Student: The target is the DNA-binding domain protein of a 6-O-methylguanine DNA methyltransferase from Neisseriaceae. The binder is a nanobody, and its site spans helices and loops of the target.

The target sequence is: MHPKNHHLAYEILSAVSEIPFGKVATYGQIARLIGRDKNARLVGSVLRHAADYGNYPCHRVVNAAGRLVPGWAAQADLLRDEGVELKDETHICLKRYQWDC

The starting nanobody is: EVQLVESGGGLVQPGGSLRLSCAASGFMIGLNVLIGWVRRAPGKGEELVARIYAGGRRTSYADSVKGRFTISADISKNTAYLQMNSLRVEDTAVYYCAKARDARSESDDSFAYWGQGTLVTVSS

Here is the predicted structure of the unmutated complex.
């Protein structure tokens, strides 16, 4: 059951909005920033509905391997527009692009 | 609540043009939104005519309309558009604006929110 608590969603989206242009963060990194270290899946769930809350840079969030969201072809385009080079068609290099916070 | 309100339909002669508008509320058109135009003609099922997402960074079209129709969005007005040129009798249909629940899906059956539709009739 998806929680109806909007302030948790805004905490996650606020953290996402802090990712600098041209940088990425992992789901686990975002979860850790909001004090929910074990709930990276919660971050993903919120990001799926981000448009309900506003226009957030969800394309800057990738998994722990640097993998983009499968089926979201626009994510690569958006990252390339920010100067992020893809390592392959589905991954970016976290060592180079991960937000150091 | 998510609402989509279509406008701009009407009667037009073959070869003519119309611009459909889809005014959105309850969400913001932008980086994380996929909007499509779907039409339903008499005697036919639904056809996905055009899609736009990532604030216009990506678009796609049905083969039947490529080169004639253009989908666009104006983020400042929270509105999507379908410019329809070189209209044909077979373009006669009710046109619906639709929003995907999850913009990360490009599947036609991902559309979850629908407007009421606007009628386009192409007749000489």
């Amino acid at each position: 059951m998806h929680p109806k608590n909007h302030h948790l969603a805004y905490e996650i989206l606020s953290a996402v909005s802090e990712i600098p242009f041209g940088k990425v963060a992992t789901y686990g990194q975002i979860a850790r920033l909001i004090g929910r270290d074990k709930n990276a899946r919660l971050v993903g769930s919120v990001l799926r509905h981000a448009a309900d809350y506003g226009n957030y840079p969800c394309h800057r969030v990738v998994n722990a391997a640097g993998r983009l969201v499968p089926g979201w072809a626009a994510q690569a385009d958006l990252l390339r527009d920010e100067g992020v080079e893809l390592k392959d068609e589905t991954h970016i290099c976290l060592k180079r692009y991960q937000w150091d916070c | 609540e998510v609402q989509l309100v279509e406008s701009g339909g009407g009667l037009v002669q073959p070869g003519g043009s119309l611009r459909l508008s889809c005014a959105a509320s309850g969400f913001m058109i932008g980086l994380n939104v996929l909007i499509g135009w779907v039409r339903r003609a008499p005697g036919k099922g639904e056809e996905l005519v055009a899609r736009i997402y990532a604030g216009g960074r990506r678009t796609s079209y049905a083969d039947s309309v490529k080169g004639r129709f253009t989908i666009s969005a104006d983020i400042s007005k929270n509105t999507a558009y379908l410019q329809m040129n070189s209209l044909r009798v077979e373009d006669t249909a009710v046109y619906y604006c639709a929003k995907a629940r999850d913009a990360r899906s490009e599947s036609d059956d991902s559309f979850a929110y629908w407007g009421q539709g606007t009628l386009v009739t192409v007749s000489s």

How do they meet?

Tutor: Numbering sequentially along each chain, rather than by an antibody scheme, the nanobody's CDR1 lies along the target loop around Asn55, CDR2 faces the helix carrying Asp77 and Asp81, and CDR3 reaches target Arg48, Val69 and Trp72. All structures and effects on binding described here are computed predictions, not laboratory measurements.

Student: What does Arg104Phe in CDR3 do?

Tutor: It is predicted to be strongly beneficial, and this mutant becomes the best design so far. The arginine rests against target Arg48, Val69 and Trp72. Phenylalanine keeps those partners and adds Leu47, while binder Asp102 picks up target His49. An aromatic ring probably suits this largely hydrophobic patch, and it removes a positive charge from beside Arg48.

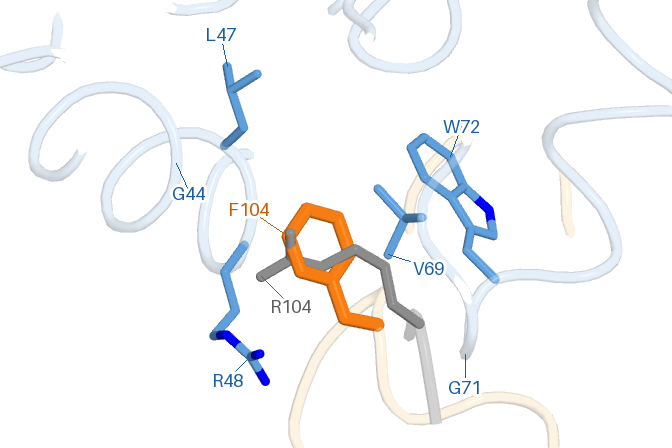
Arg104Phe, with the old side chain gray, the new one orange, and target residues including Leu47, Arg48, Val69 and Trp72 blue. Here and below, any dashes link polar atoms that lie close in one sampled model; only those that persist from model to model count as bonds in the text.

Student: And Phe104Leu at the same position?

Tutor: That is predicted to be strongly deleterious, so phenylalanine stays. The nanobody can no longer be placed on the target with confidence. Hydrophobicity alone seems insufficient: spanning target Leu47, Arg48, Val69 and Trp72 may take a broad, flat ring.

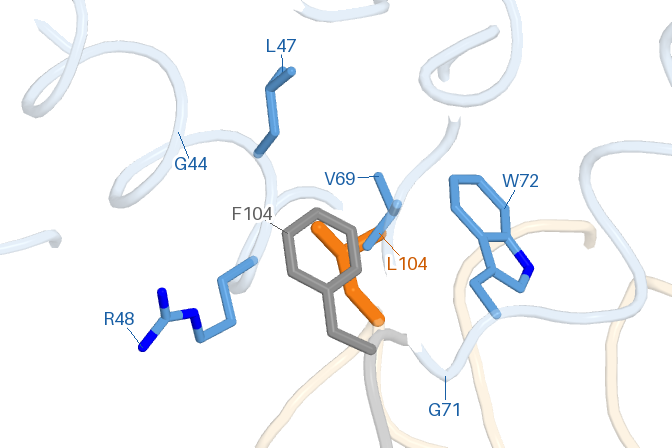
Phe104Leu, shown with target Leu47, Arg48, Val69 and Trp72.

Student: What about Ala103Tyr, next door?

Tutor: The substitution is predicted to be beneficial and is carried forward. Alanine only grazes target Arg48, Gly71 and Trp72. Tyrosine packs against Arg48 and Trp72 and hydrogen-bonds to the backbone of Leu47, so it probably fills space that alanine leaves empty. Elsewhere, binder Asn32 trades target Cys58 for Ala50 and Ala51, and binder Asp102 loses its contact with His49.

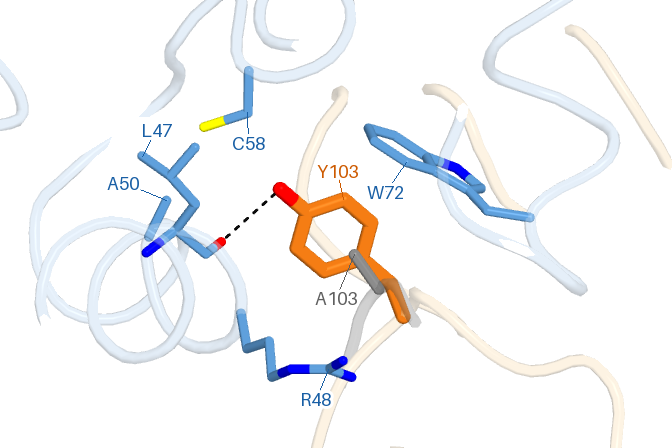
Ala103Tyr, shown with target Leu47, Arg48 and Trp72.

Student: How does Phe27Tyr in CDR1 fare?

Tutor: It is predicted to be highly deleterious. Binder Phe27 leans on target Ala51, whereas the mutant has no reliable binding arrangement. The only addition is a hydroxyl, which might crowd its surroundings or lack a hydrogen-bond partner, but the contacts don't settle why.

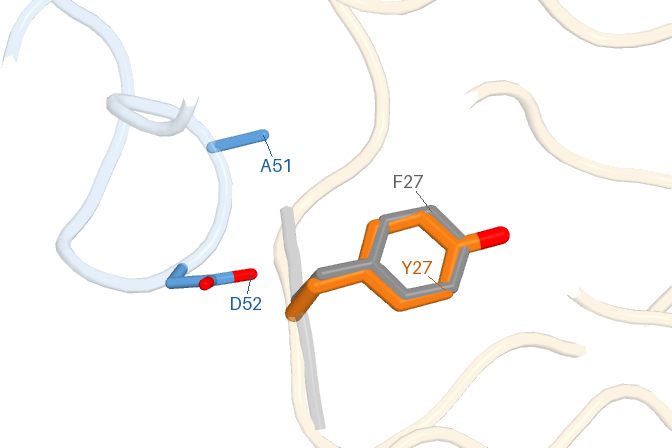
Phe27Tyr, laid onto the earlier design's pose, beside target Ala51 and Asp52.

Student: What happens with Leu31Tyr, also in CDR1?

Tutor: A strongly deleterious effect is predicted. Leucine touches target Asn55 and Leu78, and its backbone hydrogen-bonds to Asn55. With tyrosine, the nanobody's placement becomes uncertain. Perhaps the longer, rigid side chain cannot fit between the target's loop and helix.

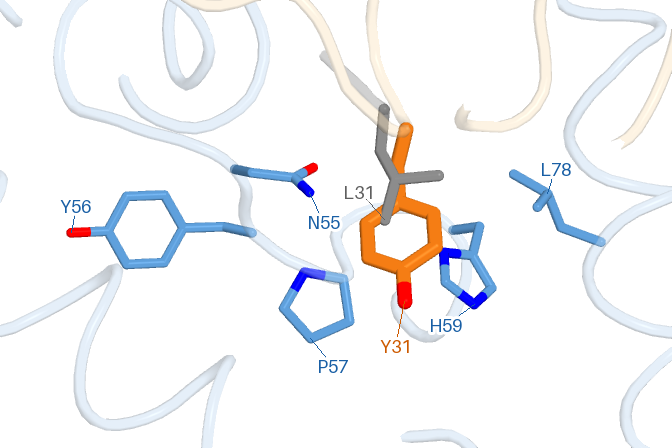
Leu31Tyr, shown with target Asn55, Pro57 and Leu78.

Student: And Leu31Ile?

Tutor: This too is predicted to be strongly deleterious, so leucine remains. The backbone hydrogen bond to target Asn55 survives, but the packing against Asn55 and Leu78 disappears. Isoleucine has the same atoms as leucine and branches closer to the backbone, which suggests that this position depends on exact shape.

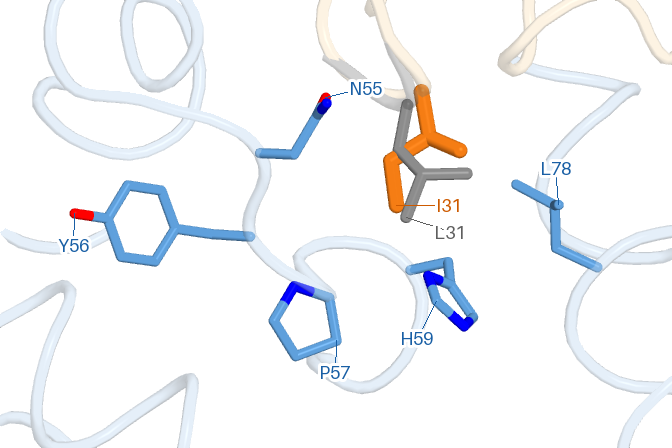
Leu31Ile, shown with target Asn55, Pro57 and Leu78.

Student: What is the effect of Ser105Pro in CDR3?

Tutor: The prediction is that it is severely deleterious. Serine merely brushes target Gly71, yet the proline mutant yields no trustworthy complex. So slight a contact hardly explains that. Proline restricts the backbone and removes its amide hydrogen, which may distort the loop presenting binder Tyr103 and Phe104.

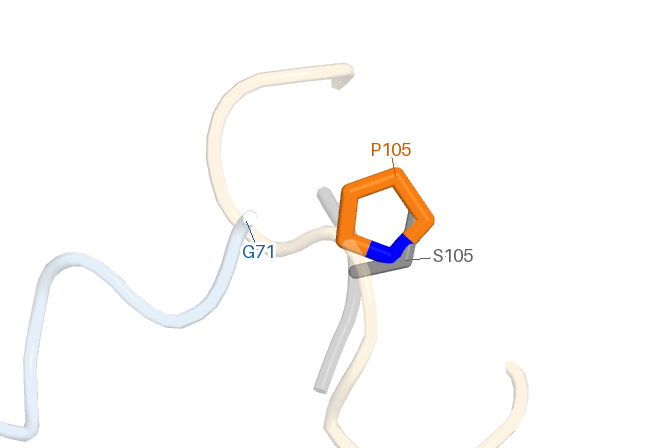
Ser105Pro beside target Gly71.

Student: How about Arg58Phe in CDR2?

Tutor: That mutant is predicted to be deleterious. Arginine lies against target Ala73 and Ala74 and forms a salt bridge with Asp77. Phenylalanine touches Ala74, Asp77 and Leu78 but cannot pair with the charge. Binder Leu31 also loses target Leu78, and binder Arg57 loses Asp77. The ring's packing apparently fails to repay these losses.

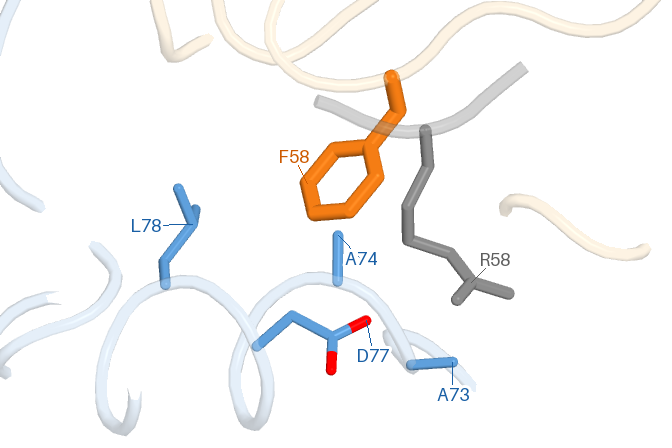
Arg58Phe, shown with target Ala73, Ala74, Asp77 and Leu78.

Student: What does Asp102Pro do in CDR3?

Tutor: It is predicted to be deleterious. Proline still touches target Arg48 but gives up aspartate's salt bridge to it, a likely cause of the decline. The effects also spread: binder Leu31 loses target Leu78, binder Asn32 shifts from target Ala50 and Ala51 to Cys58, and binder Arg58 gains a salt bridge with target Asp81.

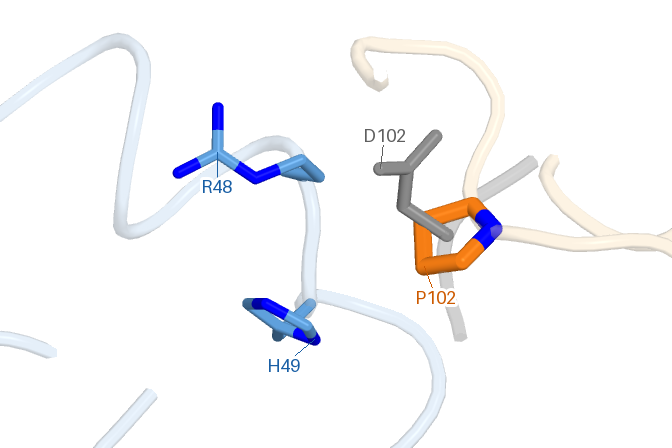
Asp102Pro beside target Arg48 and His49.

Student: And Asp102Ser?

Tutor: Serine is predicted to be strongly deleterious, so aspartate is retained. No dependable placement emerges for this mutant. Neither serine nor proline offers a negative charge to target Arg48, which points to the salt bridge as important, though it doesn't explain why serine costs more.

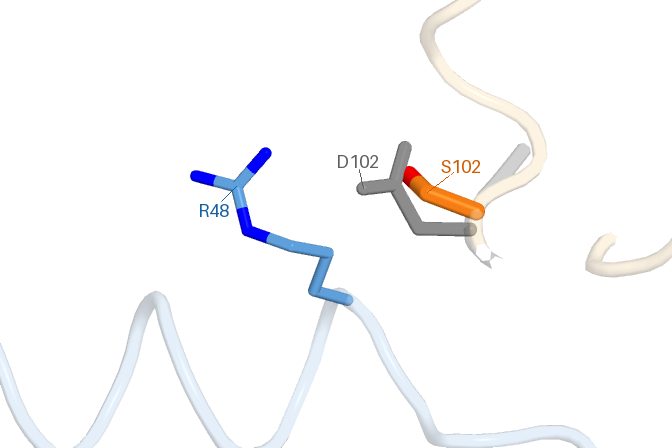
Asp102Ser beside target Arg48.

Student: What comes of Tyr53Arg in CDR2?

Tutor: A deleterious effect is predicted. Tyrosine sits against target Ala74, whereas arginine makes only glancing contact with Trp72 and Ala74. A flexible, charged side chain probably covers this small nonpolar surface less well than a ring.

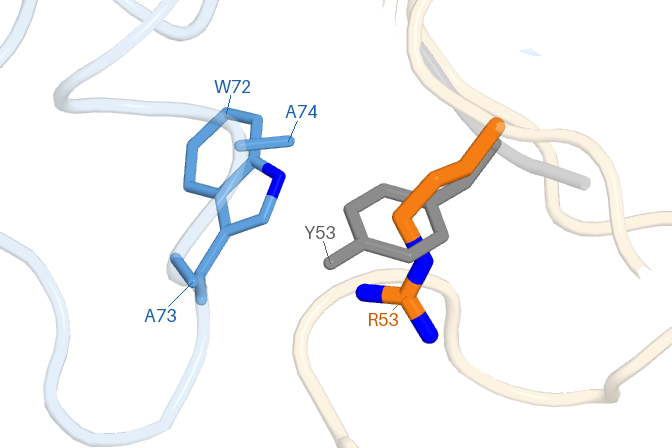
Tyr53Arg, shown with target Trp72, Ala73 and Ala74.

Student: And Arg58Ala, in the same loop?

Tutor: This substitution is predicted to be highly deleterious, and it leaves the binding geometry unresolved. Alanine cannot form the salt bridge with target Asp77 and offers little to lay against Ala73 and Ala74. Since phenylalanine retains some packing and costs less, both the charge and the bulk of arginine seem to count.

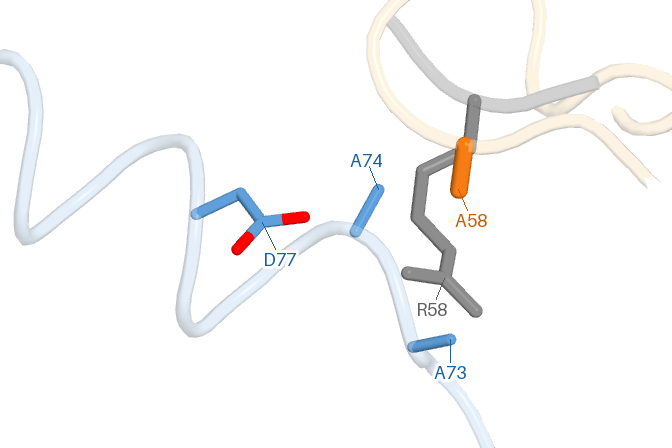
Arg58Ala, shown with target Ala73, Ala74 and Asp77.

Student: What about its neighbour, with Arg57Met?

Tutor: It is predicted to be deleterious, so both arginines stay. Methionine preserves the contacts with target Asp77 and Asp81 and adds Leu78, but the salt bridge to Asp81 is gone. This acidic helix face appears to favor a positive charge over extra hydrophobic contact.

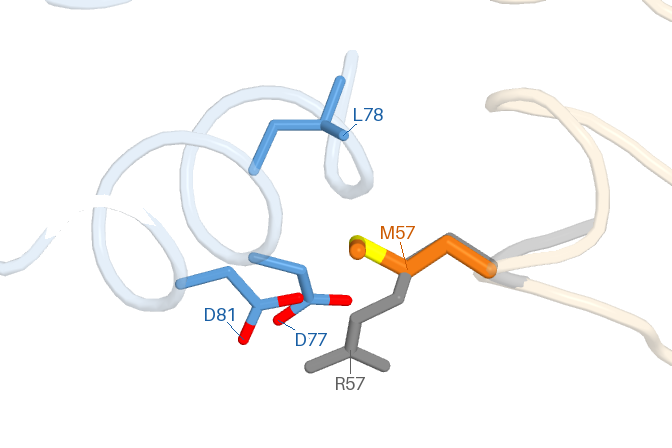
Arg57Met, shown with target Asp77, Leu78 and Asp81.

Student: How does Met28Val in CDR1 fare?

Tutor: Valine is predicted to be beneficial and joins the best design so far. Both residues touch target Gly54 and make a backbone-to-backbone hydrogen bond with Ala51, so the contacts don't explain the gain. One possibility is that a short side chain, branched near the backbone, steadies the loop.

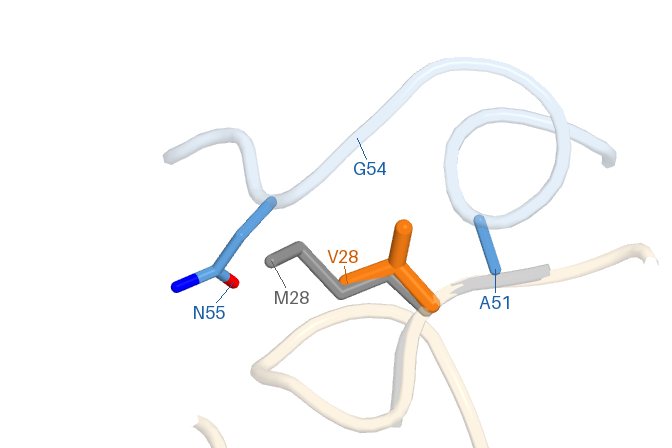
Met28Val, shown with target Ala51, Gly54 and Asn55.

Student: And Val28Leu from there?

Tutor: That is predicted to be deleterious, and valine is kept. The hydrogen bond with target Ala51 and the contact with Gly54 are again unchanged. Leucine and methionine are both longer than valine and lack its beta branch, which fits the idea of a steadier loop without proving it.

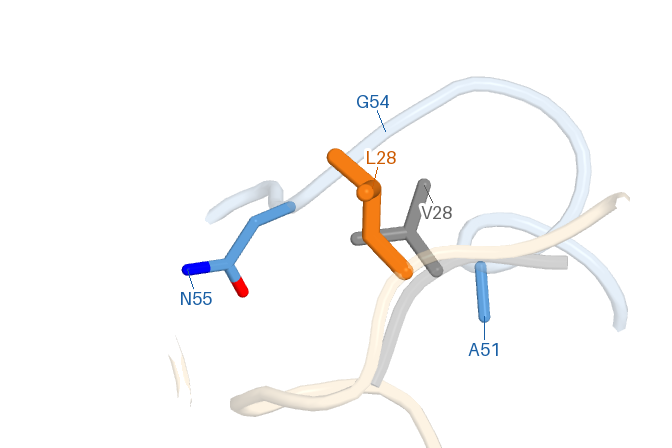
Val28Leu, shown with target Ala51, Gly54 and Asn55.

Student: What happens with Asn32Met, further along CDR1?

Tutor: The change is predicted to be deleterious. Asparagine nestles against target Ala50, Ala51 and Tyr56 and hydrogen-bonds to the Tyr56 backbone. Methionine instead touches Arg48, Cys58 and Trp72. Binder Phe27 loses target Ala51, and binder Arg57 loses its packing against Asp77 and Asp81.

There are gains too: binder Arg58 forms a salt bridge with target Asp81, and binder Asp102 and Tyr103 hydrogen-bond to target His49 and the Arg48 backbone, respectively. These seem not to compensate, perhaps because asparagine's hydrogen bond holds CDR1 in register.

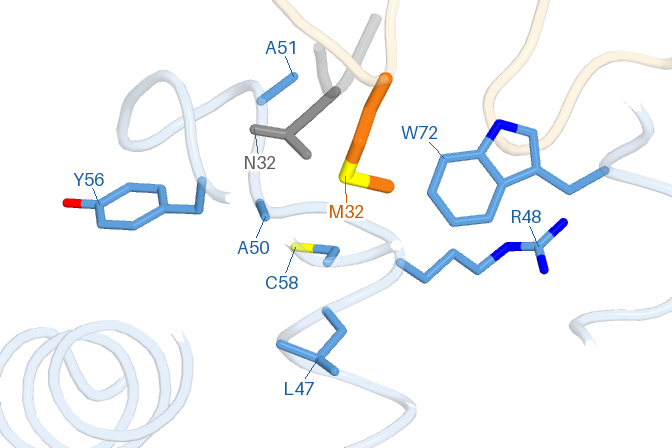
Asn32Met, shown with target Arg48, Ala50, Ala51, Tyr56, Cys58 and Trp72.

Student: What does Ala112Gly in CDR3 do?

Tutor: It is predicted to be essentially neutral, and the best design so far keeps alanine. Neither residue makes a lasting contact with the target, which probably explains the indifference. Binder Asp102 loses its packing against target Arg48, with no evident cost.

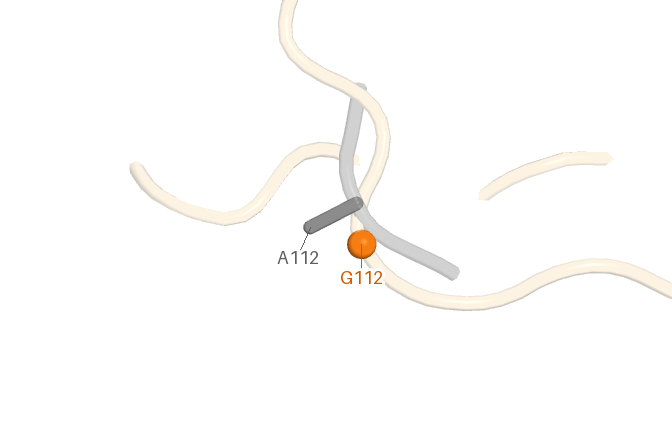
Ala112Gly, with no target residue near enough to be drawn.

Student: Which design comes out best overall?

Tutor: The one carrying Met28Val + Ala103Tyr + Arg104Phe. Together, these substitutions are predicted to be strongly beneficial relative to the start, and the interface is modelled with confidence.

Its sequence is: EVQLVESGGGLVQPGGSLRLSCAASGFVIGLNVLIGWVRRAPGKGEELVARIYAGGRRTSYADSVKGRFTISADISKNTAYLQMNSLRVEDTAVYYCAKARDYFSESDDSFAYWGQGTLVTVSS

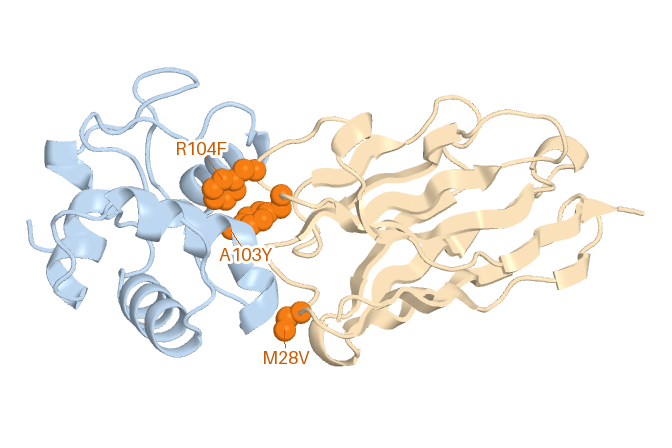
The whole final complex, with the target pale blue, the binder pale orange, and the side chains changed by Met28Val + Ala103Tyr + Arg104Phe as orange spheres.

Student: So what does this target want from a binder?

Tutor: The predictions favor aromatic rings at binder positions 103 and 104, against the target patch of Leu47, Arg48, Val69 and Trp72. Hydrogen bonds to the target backbone accompany them: from Tyr103 to Leu47, from the Phe104 backbone to Trp72, and from binder Glu106 to Ala73 and Ala74.

Around that patch they favor complementary charges, with binder Asp102 facing target Arg48, and binder Arg57 and Arg58 facing target Asp81 and Asp77. Binder Tyr53 adds a ring against target Trp72 and Ala74. In CDR1, shape appears decisive: phenylalanine at 27, compact valine at 28, leucine at 31 to reach target Asn55 and Leu78, and asparagine at 32 to hydrogen-bond to the target loop.

The predictions disfavor removing the salt bridges, even in exchange for more packing, as well as replacing the rings at binder 53 or 104 or putting proline at 105. They also argue for caution with conservative-looking substitutions, since Phe27Tyr and Leu31Ile both carry a large predicted cost.